Target, an RNase H type-1 domain-containing protein from unclassified Elusimicrobiota (possibly a single domain): MKKEKKLRIFIDGGSRGNPGHGACGAVFYGASGAVLSEEGKYLGRCTNNFAEYSGLRLALASAARIGAEELEIFSDSELLVKQYNGEYRVKDAALASMMEVIRTAAAGFKAVSLAHVPRAKNKEADRLVNRILDNARHAAPALDKTLAEENAPASKQAELF

Starting binder, a nanobody: EVQLVESGGGLVQPGGSLRLSCTTSTSLIFDLDIGWYRQAPGKQRELVASIFGDGSTEYADSMKGRFTISRDNARNTVFLEMNNLTTEDTAVYYCNAREYTADVRVDDYWGQGTQVTVSS

Backbone model:
Amino acid sequence: MKKEKKLRIFIDGGSRGNPGHGACGAVFYGASGAVLSEEGKYLGRCTNNFAEYSGLRLALASAARIGAEELEIFSDSELLVKQYNGEYRVKDAALASMMEVIRTAAAGFKAVSLAHVPRAKNKEADRLVNRILDNARHAAPALDKTLAEENAPASKQAELF
Amino acid sequence: EVQLVESGGGLVQPGGSLRLSCTTSTSLIFDLDIGWYRQAPGKQRELVASIFGDGSTEYADSMKGRFTISRDNARNTVFLEMNNLTTEDTAVYYCNAREYTADVRVDDYWGQGTQVTVSS
């Protein structure tokens, strides 16, 4: 079976609050213009920009698993696009660390481009992210303020003797 | 499968300061939410401070202003700086790392704990 050599990928990331519950997503299109696949990830608590960067990381990792060689990636985050393309500096420590991982991953392809698109042209990626965030508000716990009994520490057991 | 190693505990006098370290086995520490917890004898383990993947932080109300959580991405290490310590801060301090899976499930990892004793 022939694999797609060139992919068009729409990415998105967002959070409910800034910071807040965050998610990212990527929608992959082949030469025919049909959706090949969708990938999404819940990120826990993060900023909007962290989620946008995570979308690009997800896209690059997934494209590598697909075996694609050339990537056209689209984002509605002007900041991510300009920072990736070297027009803006990356000052935030977490984003700078992520950009290093992103650039290493991108170097593994014959060609990678990242371009801005208006939000109205990014509906499928946006819908995927919102679906993940809607589900996550009911499923994923925040860091617990107090542990459940099954996680009782070893020092508690030592105290009983 | 993330391994966590705490260090920096010890004996300190009231009003003193101490810095705890939690070193992680992963080179991608920004993929983790990391929390410091503590457990005093006879009490439940309680959250002290959290640092999230994006570097944002939260503190338990009683620790705010005295404790500082921070992260060094290059060294895969999270720190807890504890200032103006009192005997009420005596506890074993644990590092927790939380990783999220594709299905919004969580994996929790714990260190072995490090003892902090505040005594005159």
């Amino acid at each position: 079976m022939k694999k797609e050599k060139k992919l068009r990928i729409f990415i998105d990331g967002g959070s409910r609050g800034n910071p807040g519950h965050g998610a990212c997503g990527a929608v992959f299109y082949g030469a025919s213009g049909a959706v090949l696949s969708e990938e999404g990830k819940y990120l826990g608590r993060c900023t909007n920009n962290f989620a946008e960067y995570s979308g690009l990381r997800l896209a690059l990792a997934s494209a590598a698993r697909i075996g694609a060689e050339e990537l056209e990636i689209f984002s509605d985050s002007e900041l991510l696009v300009k920072q990736y393309n070297g027009e803006y500096r990356v000052k935030d420590a977490a984003l700078a660390s992520m950009m290093e991982v992103i650039r290493t991953a991108a170097a593994g392809f014959k060609a990678v481009s990242l371009a801005h698109v208006p939000r109205a042209k990014n509906k499928e990626a946006d819908r995927l992210v919102n679906r993940i965030l809607d589900n996550a508000r009911h499923a994923a716990p925040a860091l617990d303020k107090t542990l459940a009994e099954e996680n009782a520490p070893a020092s508690k057991q030592a105290e009983l003797f | 499968e993330v391994q966590l190693v705490e260090s920096g505990g010890g004996l300190v006098q009231p009003g003193g300061s101490l810095r705890l370290s939690c070193t992680t086995s992963t080179s991608l520490i920004f993929d983790l939410d990391i929390g410091w917890y503590r457990q005093a004898p006879g009490k439940q383990r309680e959250l002290v401070a959290s640092i999230f993947g994006d570097g944002s932080t939260e503190y338990a109300d009683s620790m705010k202003g005295r404790f500082t959580i921070s992260r060094d991405n290059a060294r895969n290490t999270v720190f807890l700086e504890m200032n103006n310590l009192t005997t009420e801060d005596t506890a074993v301090y644990y590092c927790n790392a939380r990783e999220y899976t594709a299905d919004v499930r969580v994996d929790d990892y714990w260190g072995q704990g490090t003892q902090v004793t505040v005594s005159s």

The site spans a target strand around Y42 and R45 and nearby helices bearing F50, R57, M98 and A136. All structures and binding outcomes here come from computation rather than experiment. Numbering runs sequentially along each chain, not by an antibody scheme. Changed residues are the binder's, and their contact partners are the target's. Each round builds on the current lead, initially the starting design.

## Round 1

Problem: Evaluate the effect of Y100→L on predicted affinity.

Solution: It falls sharply. Y100, in CDR3, lies against target Y42, L43 and G44, and with leucine no reliable pose emerges. A broad ring probably covers this strand better than a branched chain.

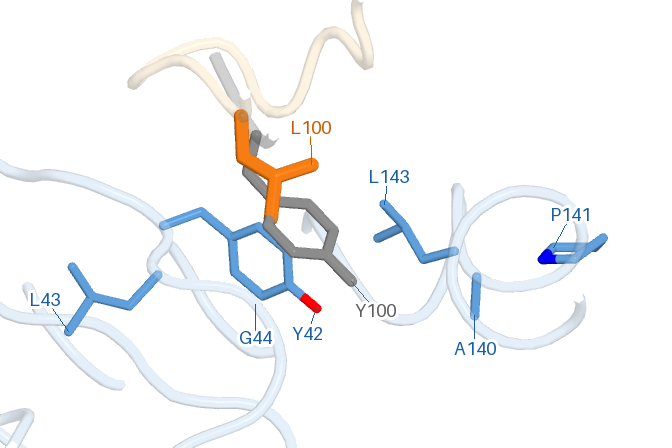
Y100→L near target Y42, L43 and G44, with the old side chain gray, the new one orange and target residues blue. Dashes in these pictures mark polar contacts in a single prediction; a bond that most other predictions lack is treated as absent in the text.

## Round 2

Problem: Does S50→V weaken predicted binding?

Solution: No, it strengthens it, and V50 is kept. This CDR2 serine has no lasting target contact, while valine grazes L143 and the pose moves. So light a hydrophobic touch hardly explains the gain.

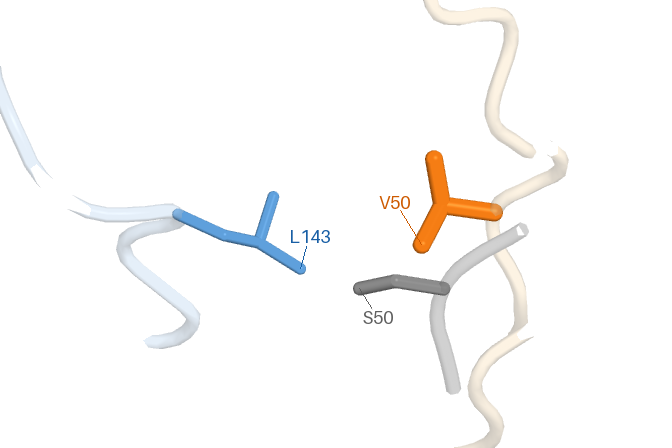
S50→V with target L143.

## Round 3

Problem: Were the binder to carry L28→Y + V104→L, how would it fare?

Solution: Likely better than the current lead, and both changes carry forward. In CDR1, Y28 rests on R57 and V101, where leucine made no stable contact. In CDR3, L104 keeps Y42 and A136 and trades A139 for N135. Binder F30 shifts from R57 and V101 toward A94, and binder V106 leaves P141. Either larger side chain could account for the gain.

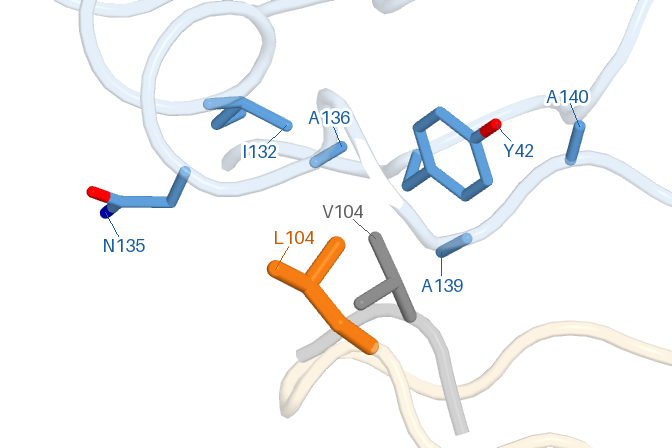
V104→L with target Y42, N135, A136 and A139.

## Round 4

Problem: What does F30→W + R98→S do to predicted affinity?

Solution: It reduces it greatly. In CDR1, F30 nestles among target F50, A94, S97 and M98. Tryptophan swaps A94 for V101, and binder Y28 loses R57. In CDR3, R98 only brushes the target, while serine hydrogen-bonds to K145. The bulkier ring may disturb the fit, but either change could be responsible.

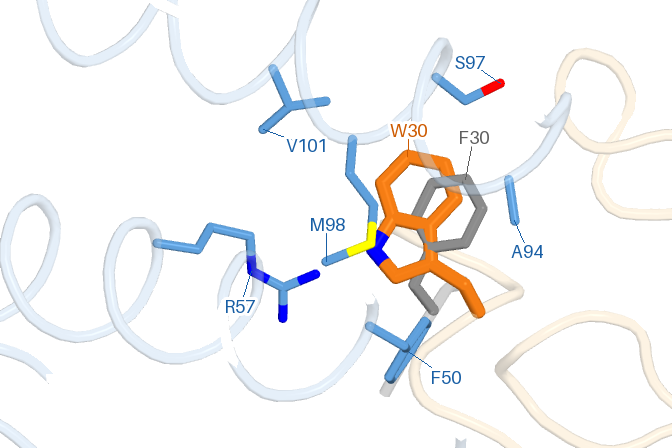
F30→W with target F50, A94, S97, M98 and V101.

## Round 5

Problem: Is the D31→N + L104→I variant predicted to bind worse than the current lead?

Solution: Yes, much worse. D31, in CDR1, forms salt bridges with K41 and R57, whereas neutral asparagine retains only a hydrogen bond to K41. Isoleucine keeps leucine's partners. Lost charge is the visible difference, though the pair cannot assign blame.

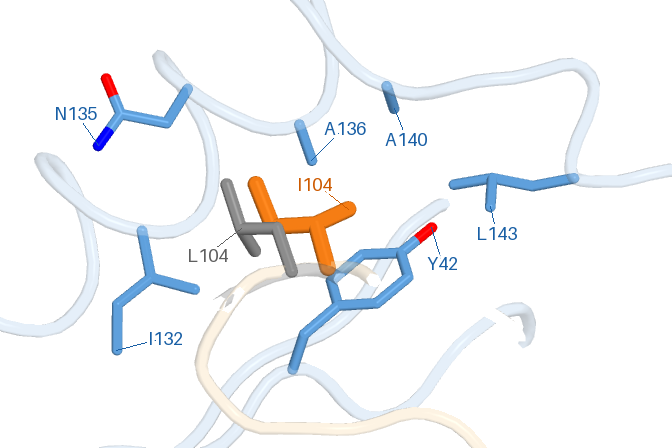
L104→I with target Y42, N135 and A136.

## Round 6

Problem: Evaluate the effect of D31→N alone on modelled affinity.

Solution: It decreases. Both salt bridges again give way to a hydrogen bond with K41, suggesting that this basic patch favors a negative charge. The drop is smaller than in round 5, so isoleucine at 104 probably carries its own cost.

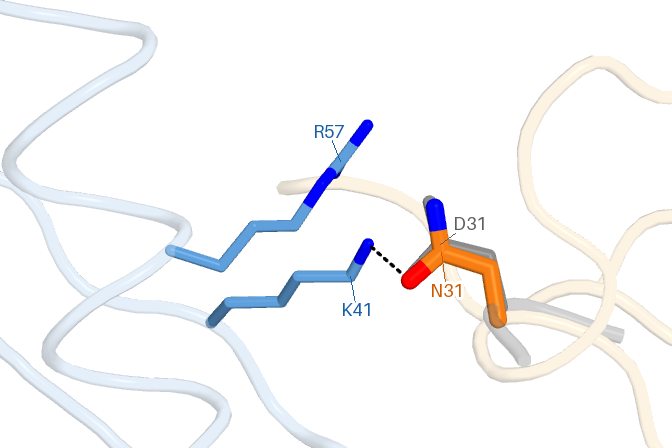
D31→N with target K41 and R57.

## Round 7

Problem: Does Y28→W weaken predicted binding?

Solution: Yes, it does. Tryptophan retains tyrosine's contacts with R57 and V101 and adds M98 and I102, with a shift in pose. The longer reach brings no benefit, and the contacts do not reveal why.

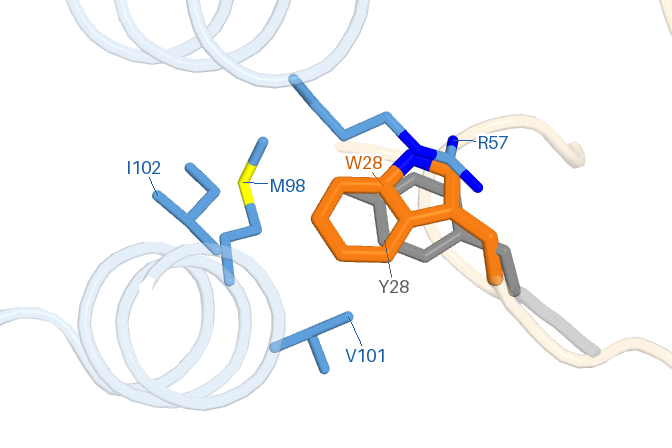
Y28→W with target R57, M98, V101 and I102.

## Round 8

Problem: How would a binder carrying F52→Y + Y100→L fare?

Solution: Likely far worse than the current lead. Either ring at 52, in CDR2, lies against target R45. L100 holds Y42 but loses L43 and G44. Given round 1, leucine is the likelier cause, and the added hydroxyl's effect remains unknown.

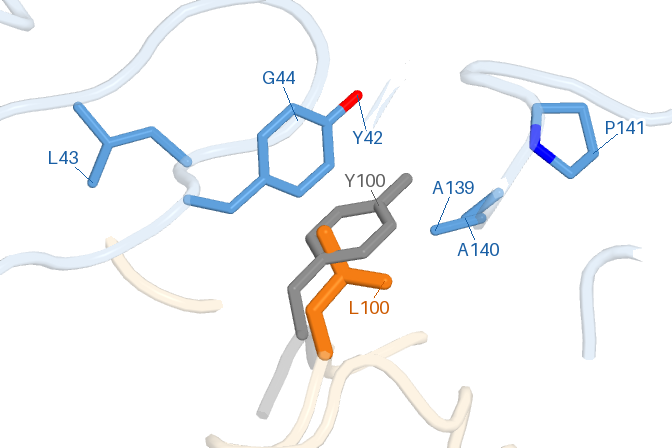
Y100→L with target Y42, L43 and G44.

## Round 9

Problem: What does F30→I + R98→K do to predicted affinity?

Solution: It lowers it steeply, leaving no dependable pose. Lysine preserves the charge at a position that only skims the target, while isoleucine removes a ring with four packing partners. That casts suspicion on position 30 without isolating it.

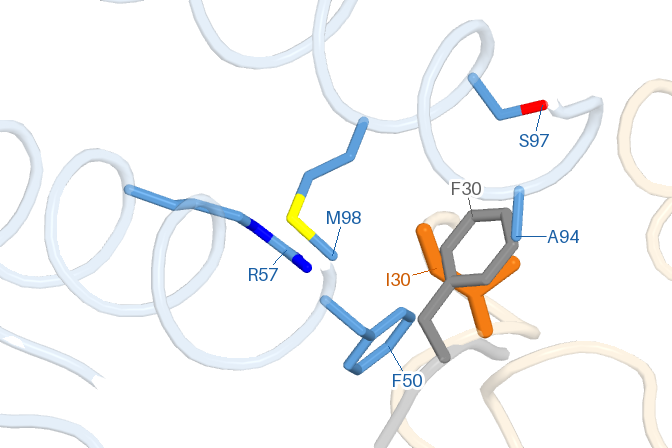
F30→I with target F50, A94, S97 and M98.

## Round 10

Problem: Is the D33→V + E58→S variant expected to bind worse than the current lead?

Solution: No, better, and both changes are kept. In CDR1, V33 grazes L43, where aspartate had no consistent partner. In CDR2, E58 packs against target R45 and L143 and forms a salt bridge with that arginine, while serine just brushes R45 and E150.

As the pose adjusts, binder F52 gains L147, binder L47 and V50 leave L143, and binder E99 takes over the K41 salt bridge from D31, which now packs against that lysine. Shedding two acids may let the surfaces settle together, but neither change earns separate credit.

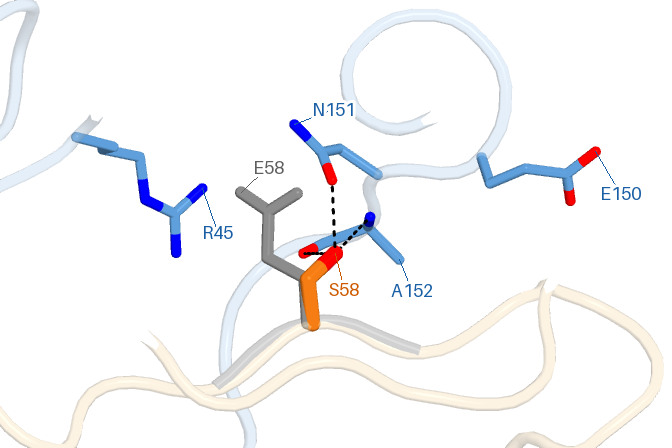
E58→S with target R45 and E150, the old binder laid onto the new pose.

## Round 11

Problem: Evaluate the effect of F30→M on computed affinity.

Solution: It drops markedly. Methionine still meets target F50, A94 and M98 but loses S97. With nothing else changed, this suggests that a flexible hydrophobic chain cannot replace the flat, rigid phenyl ring.

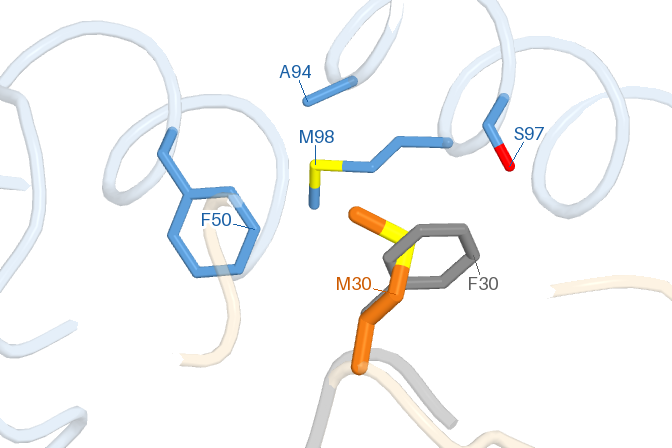
F30→M with target F50, A94, S97 and M98.

## Round 12

Problem: Does Y28→L + R98→Q weaken predicted binding?

Solution: Yes, severely. Leucine loses V101 and scarcely reaches R57, and binder F30 slips off A94. Arginine at 98 skims L143, T146 and L147, glutamine only T146. Losing the tyrosine's packing is a plausible cause, though the lost charge may also matter.

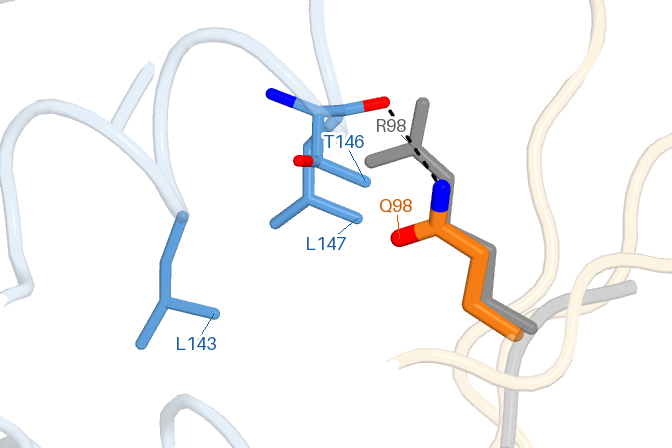
R98→Q with target L143, T146 and L147.

## Round 13

Problem: Were the binder to carry Y28→E + G53→F, how would it fare?

Solution: Likely far worse than the current lead, with no credible pose. Glutamate could in principle pair with R57, but removes the ring lying on R57 and V101. G53, in CDR2, sits just beside target F50 and A94, where phenylalanine may lack room. Either could upset the complex.

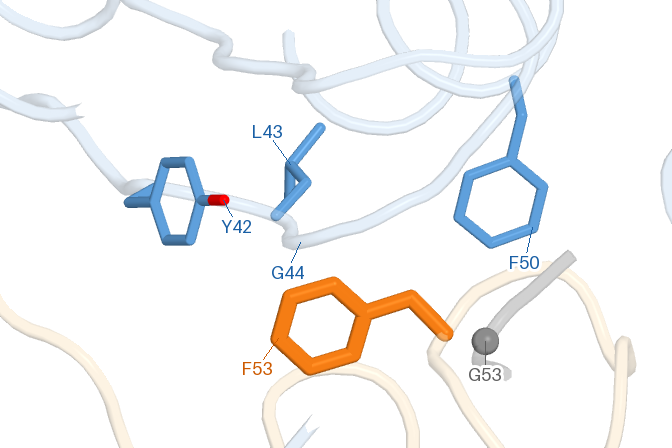
G53→F with target Y42, L43, G44 and F50.

## Round 14

Problem: What does A102→S + L104→P do to predicted affinity?

Solution: It cuts it substantially. In CDR3, A102 packs against G40 and I132, while polar serine merely brushes G40 and K41. Proline keeps only A136 of leucine's partners and may distort the loop. CDR1 contacts rearrange too, and the two changes cannot be separated.

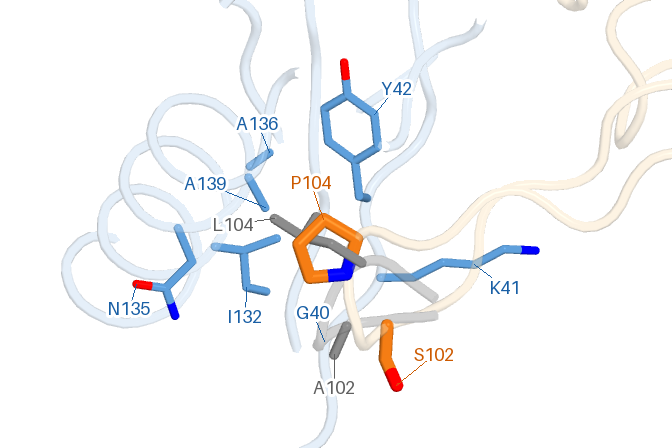
A102→S + L104→P with target G40, K41, Y42, I132, N135 and A136.

## Round 15

Problem: Is the F30→L + V33→T variant predicted to bind worse than the current lead?

Solution: Yes, far worse. L30 keeps target F50 and A94 but loses S97 and M98, and threonine gives up valine's light touch on L43. Binder F52 and E99 lose their round 10 gains. The result fits a preference for phenylalanine at 30, although threonine may contribute.

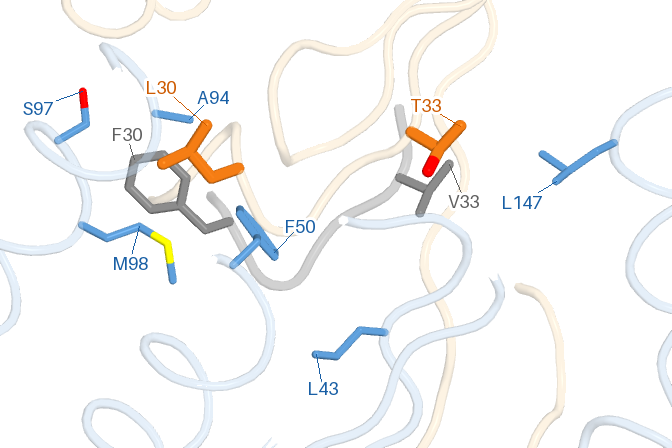
F30→L + V33→T with target L43, F50, A94, S97 and M98.

## Round 16

Problem: Evaluate the effect of L104→V on predicted affinity.

Solution: It decreases, even though valine keeps Y42, N135 and A136, adds L143, and binder T101 gains a backbone hydrogen bond to Y42. The contacts leave this unexplained. Valine and isoleucine both branch next to the backbone, which may suit this loop less well than leucine's shape.

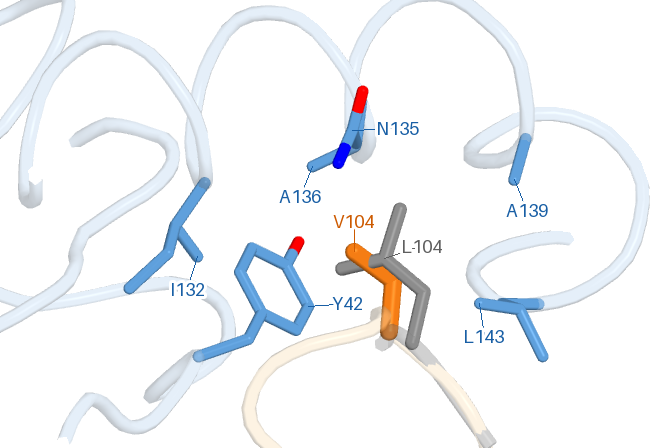
L104→V with target Y42, N135, A136 and L143.

## The resulting design

The best design combines L28→Y + D33→V + S50→V + E58→S + V104→L. It is predicted to bind far better than the start, with a confidently modelled interface.

Final sequence: EVQLVESGGGLVQPGGSLRLSCTTSTSYIFDLVIGWYRQAPGKQRELVAVIFGDGSTSYADSMKGRFTISRDNARNTVFLEMNNLTTEDTAVYYCNAREYTADLRVDDYWGQGTQVTVSS

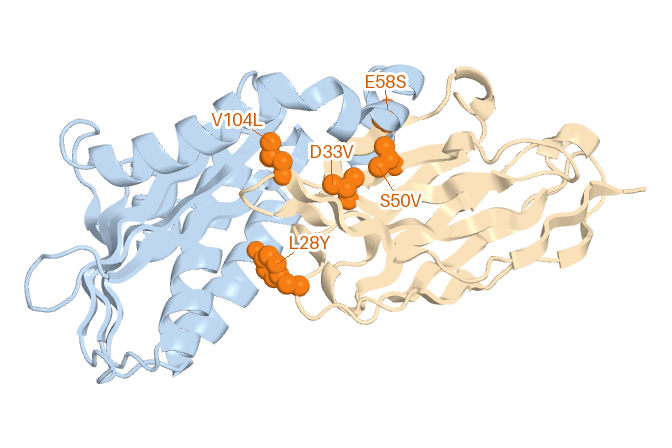
The whole final complex, with the target pale blue, the binder pale orange and side chains that differ from the start as orange spheres.

## What this target wants

The predictions favor three rings on the binder: Y28 against R57 and V101, F30 among target F50, A94, S97 and M98, and Y100 along the Y42 to G44 strand. They also favor an acid at 31 near R57 and leucine at 104 between Y42 and A136. Valine is preferred to serine at 50, and V33 with S58 to the original acids.

Supporting contacts, not tested individually, come from binder F52 on R45 and L147, D54 at the T47 backbone, N73 at S97, E99 at K41 and A102 on G40 and I132.

The predictions argue against leucine at 100, replacing F30, tryptophan at 28, neutralizing D31, and valine or isoleucine at 104. Replacing R98 or enlarging G53 fares poorly too, but only in combination with other changes. Here, a well-fitting shape appears to matter more than touching additional residues.